Fitting a minibinder to the strand edge of a RidA family protein

The binder covers an exposed strand edge, the helix beside it and nearby loops on a RidA family protein from Enterobacteriaceae. Nonpolar side chains lie between strand and helix, with acidic residues on the strand and basic ones on the helix.

Target sequence: MTAEGEPVYGTVTEQTLNIMHAVTKTLNRAGASLNDVVRVQVWLSDMKYFAEFNRAYGSFFHEVYPSRTVTSSTLAFGMDVEIEIQATNPGNK

Starting minibinder, 88 residues: STRLERIERILDRALDALVAEALAQGDLWWRVIIEPAPSVTAEEIDGDPAVGRRVLEAGLRSLESMFRNVSPAEIERIRARALAEFAQ

The two are predicted to dock like this:
Amino acid sequence: MTAEGEPVYGTVTEQTLNIMHAVTKTLNRAGASLNDVVRVQVWLSDMKYFAEFNRAYGSFFHEVYPSRTVTSSTLAFGMDVEIEIQATNPGNK
Amino acid sequence: STRLERIERILDRALDALVAEALAQGDLWWRVIIEPAPSVTAEEIDGDPAVGRRVLEAGLRSLESMFRNVSPAEIERIRARALAEFAQ
Repeated sequence: MTAEGEPVYGTVTEQTLNIMHAVTKTLNRAGASLNDVVRVQVWLSDMKYFAEFNRAYGSFFHEVYPSRTVTSSTLAFGMDVEIEIQATNPGNK
Repeated sequence: STRLERIERILDRALDALVAEALAQGDLWWRVIIEPAPSVTAEEIDGDPAVGRRVLEAGLRSLESMFRNVSPAEIERIRARALAEFAQ
């Protein structure tokens, strides 16, 4: 869901940005940040979207890039991007 | 929108509870796919609590589906609390 509550049926770029903003919000509420992310799994509806996805996704990382696997699959809601995140518990730093 | 703001605060508290439960189980591990929000305006939400409840329920479904290491029982308690808060 966007900050304005708008649907997330847009381009792969828009879907990726919305997901990554939601990820950042969840991390922040846990007292963590993207620097705590250790593993990322990505599903794209079609690998043709890889370059577009990667440009949007990469804009969120500067120094440390977590381990990442990208594969293709049919996704819920007719969406093109799904991301699974694992991050270290900030209490274990 | 007063009711939309309440919904957002309720969803933020639900997220905090889910995060706390996930951290109690270990590292954060969650999956994100964003269910499209209902196509409703803030005016429609403020005008009808039933519309507001549907918006809240959609947000809760999104949050509840994300966390891999939070038990169904804890998820249900968090959901029930959120709905009770909205009904106040």

Binder residues 28 to 32 pair with the target strand at I83, I85 and A87, while the binder's first helix rests against target K25, R29 and A30. All structures and binding outcomes here are computed predictions, not measurements. Each step edits the working design, the best binder so far.

Problem 1. What do D27L, L28M and W30G do together?

Solution. They are predicted to impair binding greatly and are dropped. The original residues touch the target helix, strand and N89, but the variant has no reliable placement, so the cause cannot be traced to one edit.

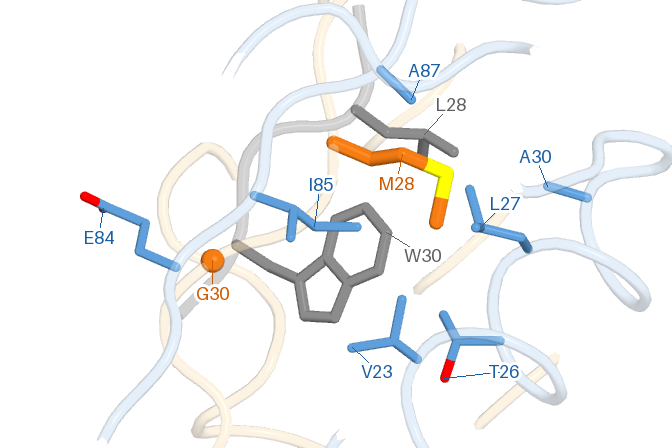
L28M and W30G near target T26, A30, I85 and A87, with old side chains gray, new ones orange and target residues blue. Throughout, dashed lines are the polar contacts of just the one model drawn; the text counts only contacts that most of the models share.

Problem 2. How does E8R affect binding?

Solution. The predicted effect is neutral, and E8 stays. Neither side chain makes lasting contact with the target, which probably explains why reversing the charge matters little.

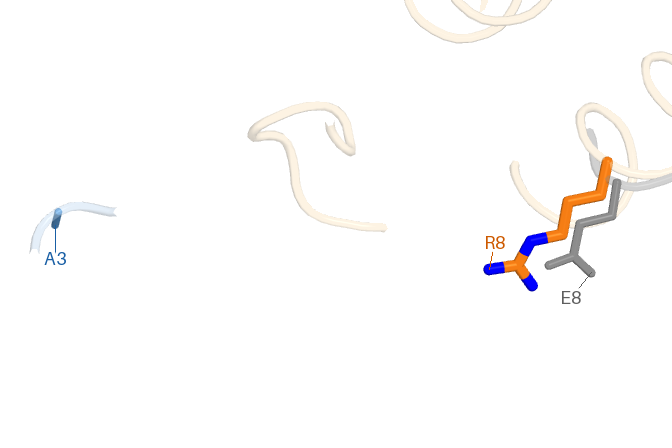
E8R, shown with target A3.

Problem 3. What follows from W30S alone?

Solution. The variant is predicted to bind worse and is set aside. Binder W30 lies against target V23, T26, L27 and I85, whereas the serine variant cannot be placed with confidence. A small polar side chain probably covers this largely nonpolar patch poorly.

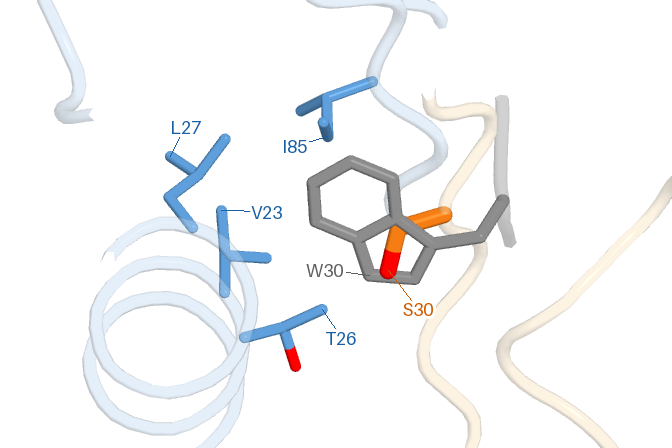
W30S beside target V23, T26, L27 and I85.

Problem 4. How does I33V fare?

Solution. Predicted binding is about the same, so I33 stays. This loop isoleucine touches target A76, F77, M79 and E82. The shorter valine reaches only F77, suggesting that the other contacts add little.

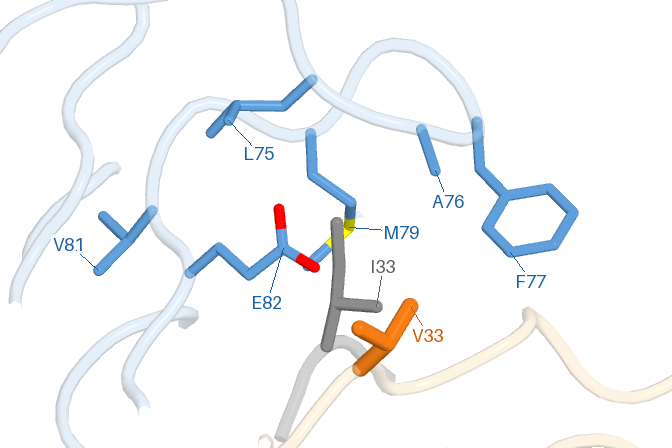
I33V near target A76, F77, M79 and E82.

Problem 5. What about I33P?

Solution. It is predicted to improve binding greatly and enters the working design. Proline itself has no persistent target contact, but binder I34 gains target A76, F77 and M79 while leaving N18. Proline restricts the backbone and may shape the loop favorably, outweighing losses such as the salt bridge from binder R31 to target E82.

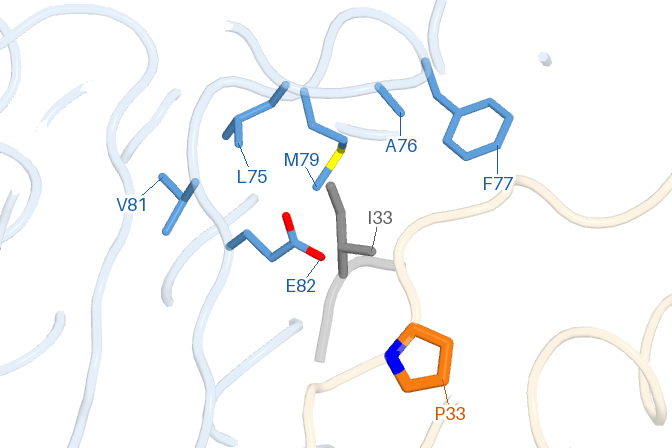
I33P near target A76, F77, M79 and E82.

Problem 6. What does R68L do?

Solution. The predicted effect is strongly negative, and R68 stays. Leucine in this binder loop still touches target E84 but cannot form arginine's salt bridge, so the charge pairing probably matters. Binder I34 also loses target A76 and F77.

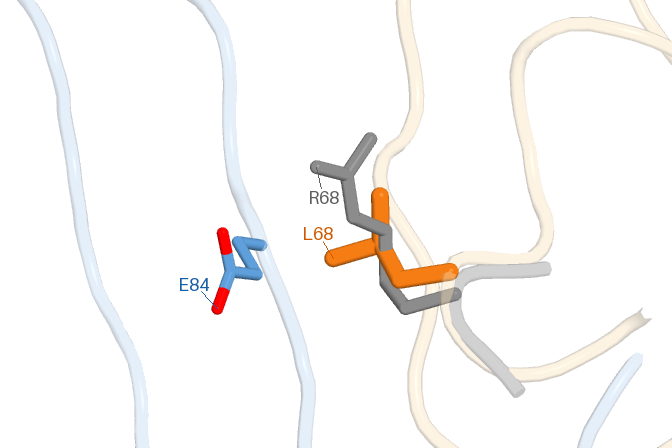
R68L beside target E84.

Problem 7. How do L28F, E35W and R68N fare?

Solution. This variant is predicted to bind far worse and is discarded. Binder F28 loses the backbone hydrogen bond to target A87, and binder N68 loses the salt bridge to target E84. Either loss could outweigh the contact that binder W35 adds with target M79.

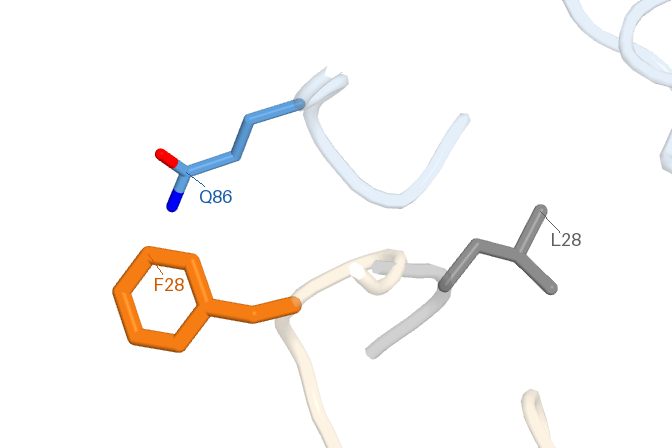
L28F near target Q86, with the old binder laid onto the new pose.

Problem 8. What comes of V32F, I34P and A37E?

Solution. Together they are predicted to improve binding, and all join the working design. Binder F32 extends its reach from target I19 to A22, V23 and T26. Binder P34 settles against target Y9, Q15, I19 and M79, leaving A76, F77 and E82. Binder E37 adds a backbone hydrogen bond to target V8, despite the like charge of target E14 nearby. Fuller coverage of the helix and loop may explain the shared gain.

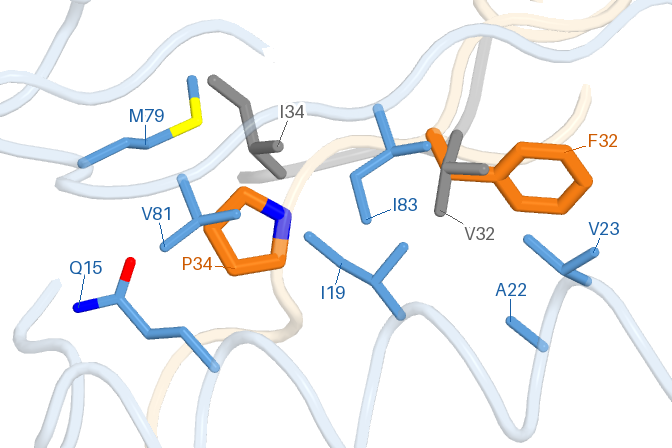
I34P and V32F near target Q15, I19, V23 and M79, with the old binder laid onto the new pose.

Problem 9. What is the effect of L23M, R31K and F32K?

Solution. They are predicted to impair binding severely, and none is kept. The binder shifts, though its M23 still meets target A30. Binder K31 loses target W43, and binder K32 loses target V23, T26 and the backbone bond to I83. A charge on this nonpolar patch is plausibly part of the cost.

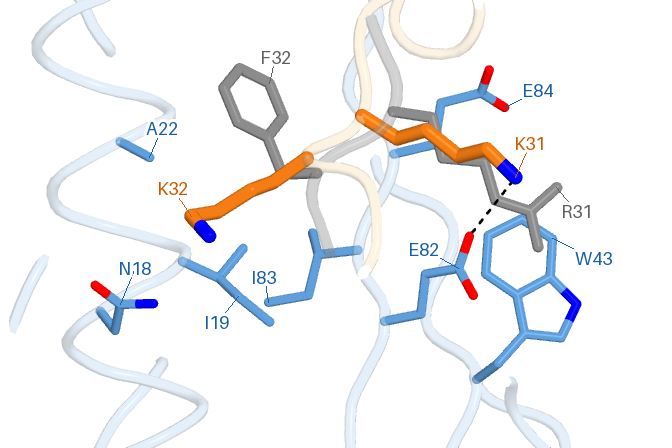
F32K and R31K near target I19, A22, W43 and E82.

Problem 10. How does W30L compare?

Solution. Predicted binding is essentially unchanged, and the edit is not adopted in this step. Leucine keeps target T26 and the backbone bond to I85, trading side-chain contact with L27 for I85. Unlike serine, it seems to offer enough nonpolar surface.

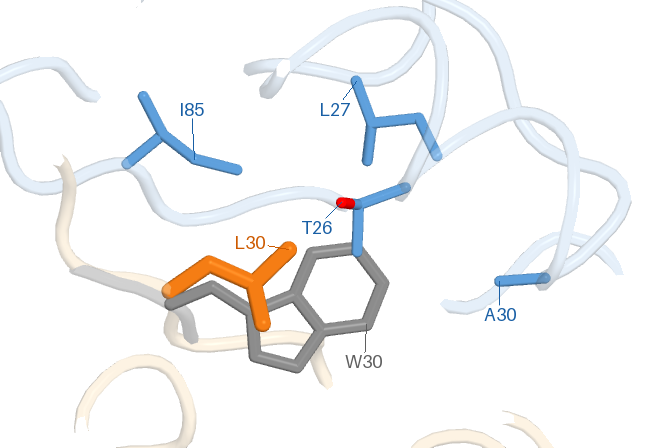
W30L beside target T26, L27, A30 and I85.

Problem 11. What happens with L28S, P36I and M66Q?

Solution. The predicted effect is strongly negative, so the working design stands. Binder S28 keeps its backbone bond to target A87 but lacks leucine's packing against A87 and N89. Binder I36 still touches target Y9, and binder Q66 gains a hydrogen bond to target T26. Backbone bonds to target N89 and V8 disappear, which may loosen both ends of the interface.

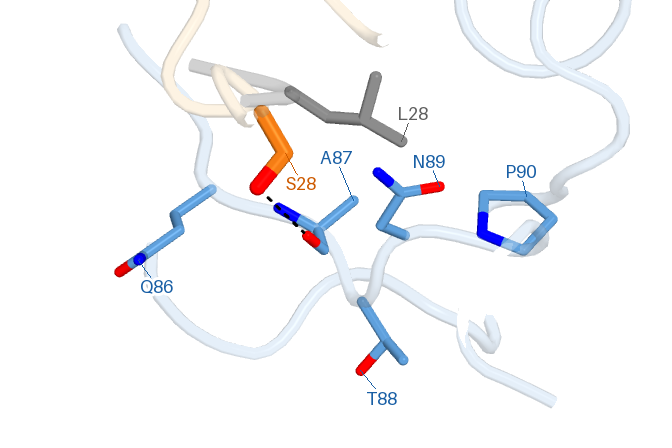
L28S near target Q86, A87 and N89.

Problem 12. Where do W29S, R31K and E37P lead?

Solution. The variant is predicted to bind worse and is dropped. Binder S29 loses the hydrogen bond to target E84, and binder K31 keeps its salt bridge to target E82 but loses W43. Binder P37, lacking a backbone amide hydrogen, makes no bond to target V8. Any of these losses could contribute.

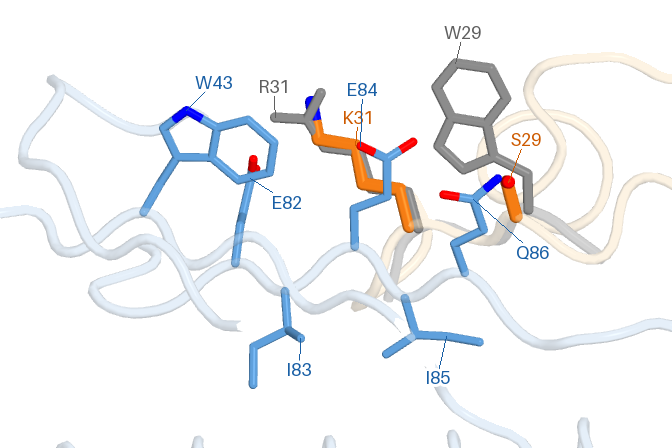
R31K and W29S near target W43, E82, E84 and Q86.

Problem 13. What do R31K, F32I and S39P bring?

Solution. They are predicted to impair binding greatly and are left out. Binder K31 loses target W43 and E84, binder I32 keeps target I19 and V23 but gives up A22 and T26, and binder P39 leaves target M1. These contacts do not clearly explain so large an effect.

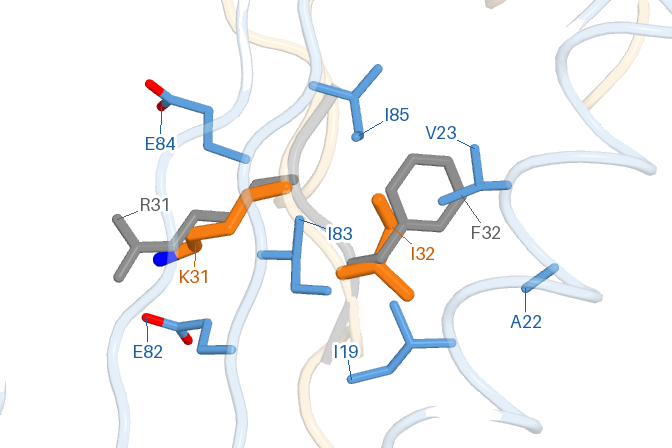
F32I and R31K near target I19, V23, E82 and E84.

Problem 14. How do R31K, F32E and E37R affect binding?

Solution. The predicted effect is negative, and none carries forward. Binder K31 again loses target W43, and binder R37 loses the backbone bond to target V8. Binder E32 hydrogen-bonds to target T26 but puts a charge beside I19 and V23, probably a poor match.

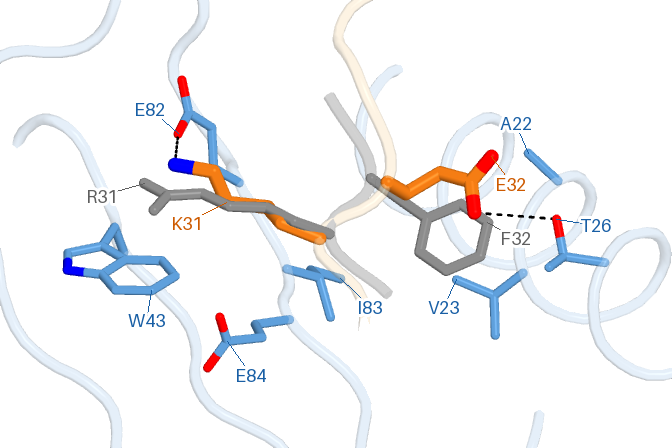
F32E and R31K near target V23, T26, W43 and E82.

Problem 15. What results from D16E, W29Q and P34Y?

Solution. This variant is predicted to bind much worse and is set aside. Binder E16 preserves the salt bridge to target R29, but binder Q29 only grazes the target strand, and binder Y34 loses target Q15 and I19. The backbone bond to target V8 also goes, perhaps because the bulky tyrosine displaces the loop.

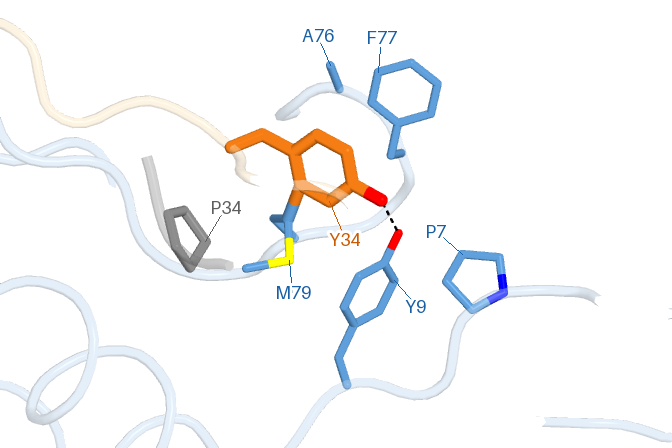
P34Y near target Y9, F77 and M79, with the old binder laid onto the new pose.

Problem 16. What do W30L, F32V and S62Y do together?

Solution. They are predicted to improve binding and enter the working design. Binder L30 contacts target T26 and I85, and binder V32 keeps target I19 and V23, both retaining their backbone bonds. Binder Y62, on the third helix, just brushes target N18 and A22, while binder D27 gains a hydrogen bond to target Q86. Smaller side chains may seat the strand better, but no edit can be credited alone.

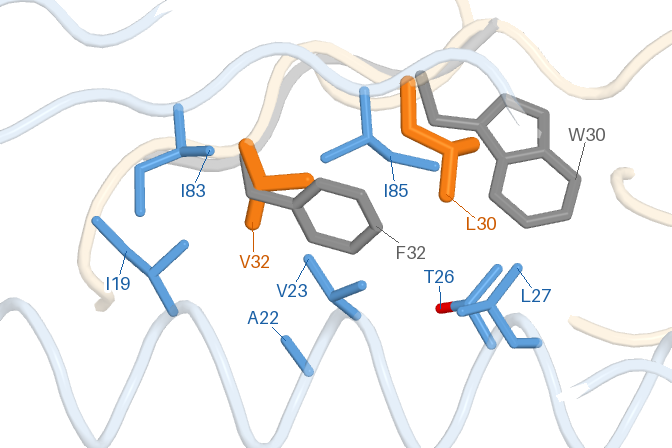
F32V and W30L near target I19, V23, T26 and I85.

The best design overall carries W30L, I33P, I34P, A37E and S62Y, and is predicted to bind far better than the start, with a confidently modelled interface.

Final sequence: STRLERIERILDRALDALVAEALAQGDLWLRVPPEPEPSVTAEEIDGDPAVGRRVLEAGLRYLESMFRNVSPAEIERIRARALAEFAQ

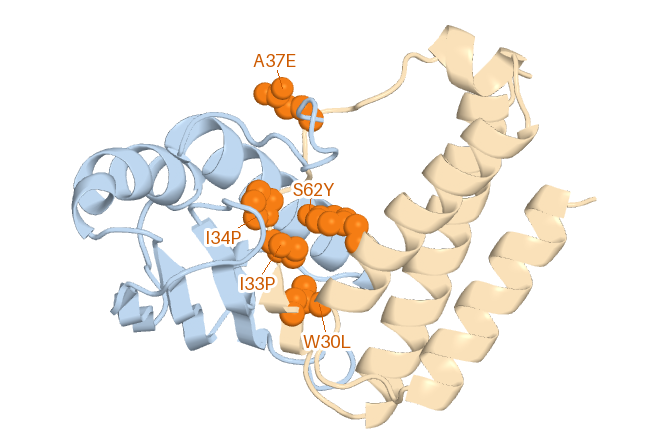
The final complex, with the target pale blue, the binder pale orange and side chains that differ from the start as orange spheres.

The predictions favor a binder strand whose positions 28, 30 and 32 pair with target A87, I85 and I83 and carry nonpolar side chains: leucine at 28, leucine or tryptophan at 30, and valine or phenylalanine at 32. Between them, binder W29 meets target Q86, and binder R31 spans target W43, E82 and E84. Acidic binder residues 12 and 16 complement target K25 and R29.

In the binder loops, the predictions favor proline at 33 on its own, and P34 and E37 as part of a group. They also prefer arginine to leucine at 68, although it makes no steady contact in the final complex. They disfavor serine at 30. Less certainly, since these came with other edits, they argue against glycine at 30, a charge at 32, lysine at 31, smaller polar residues at 29, and changes that break the backbone bonds to target A87 or V8.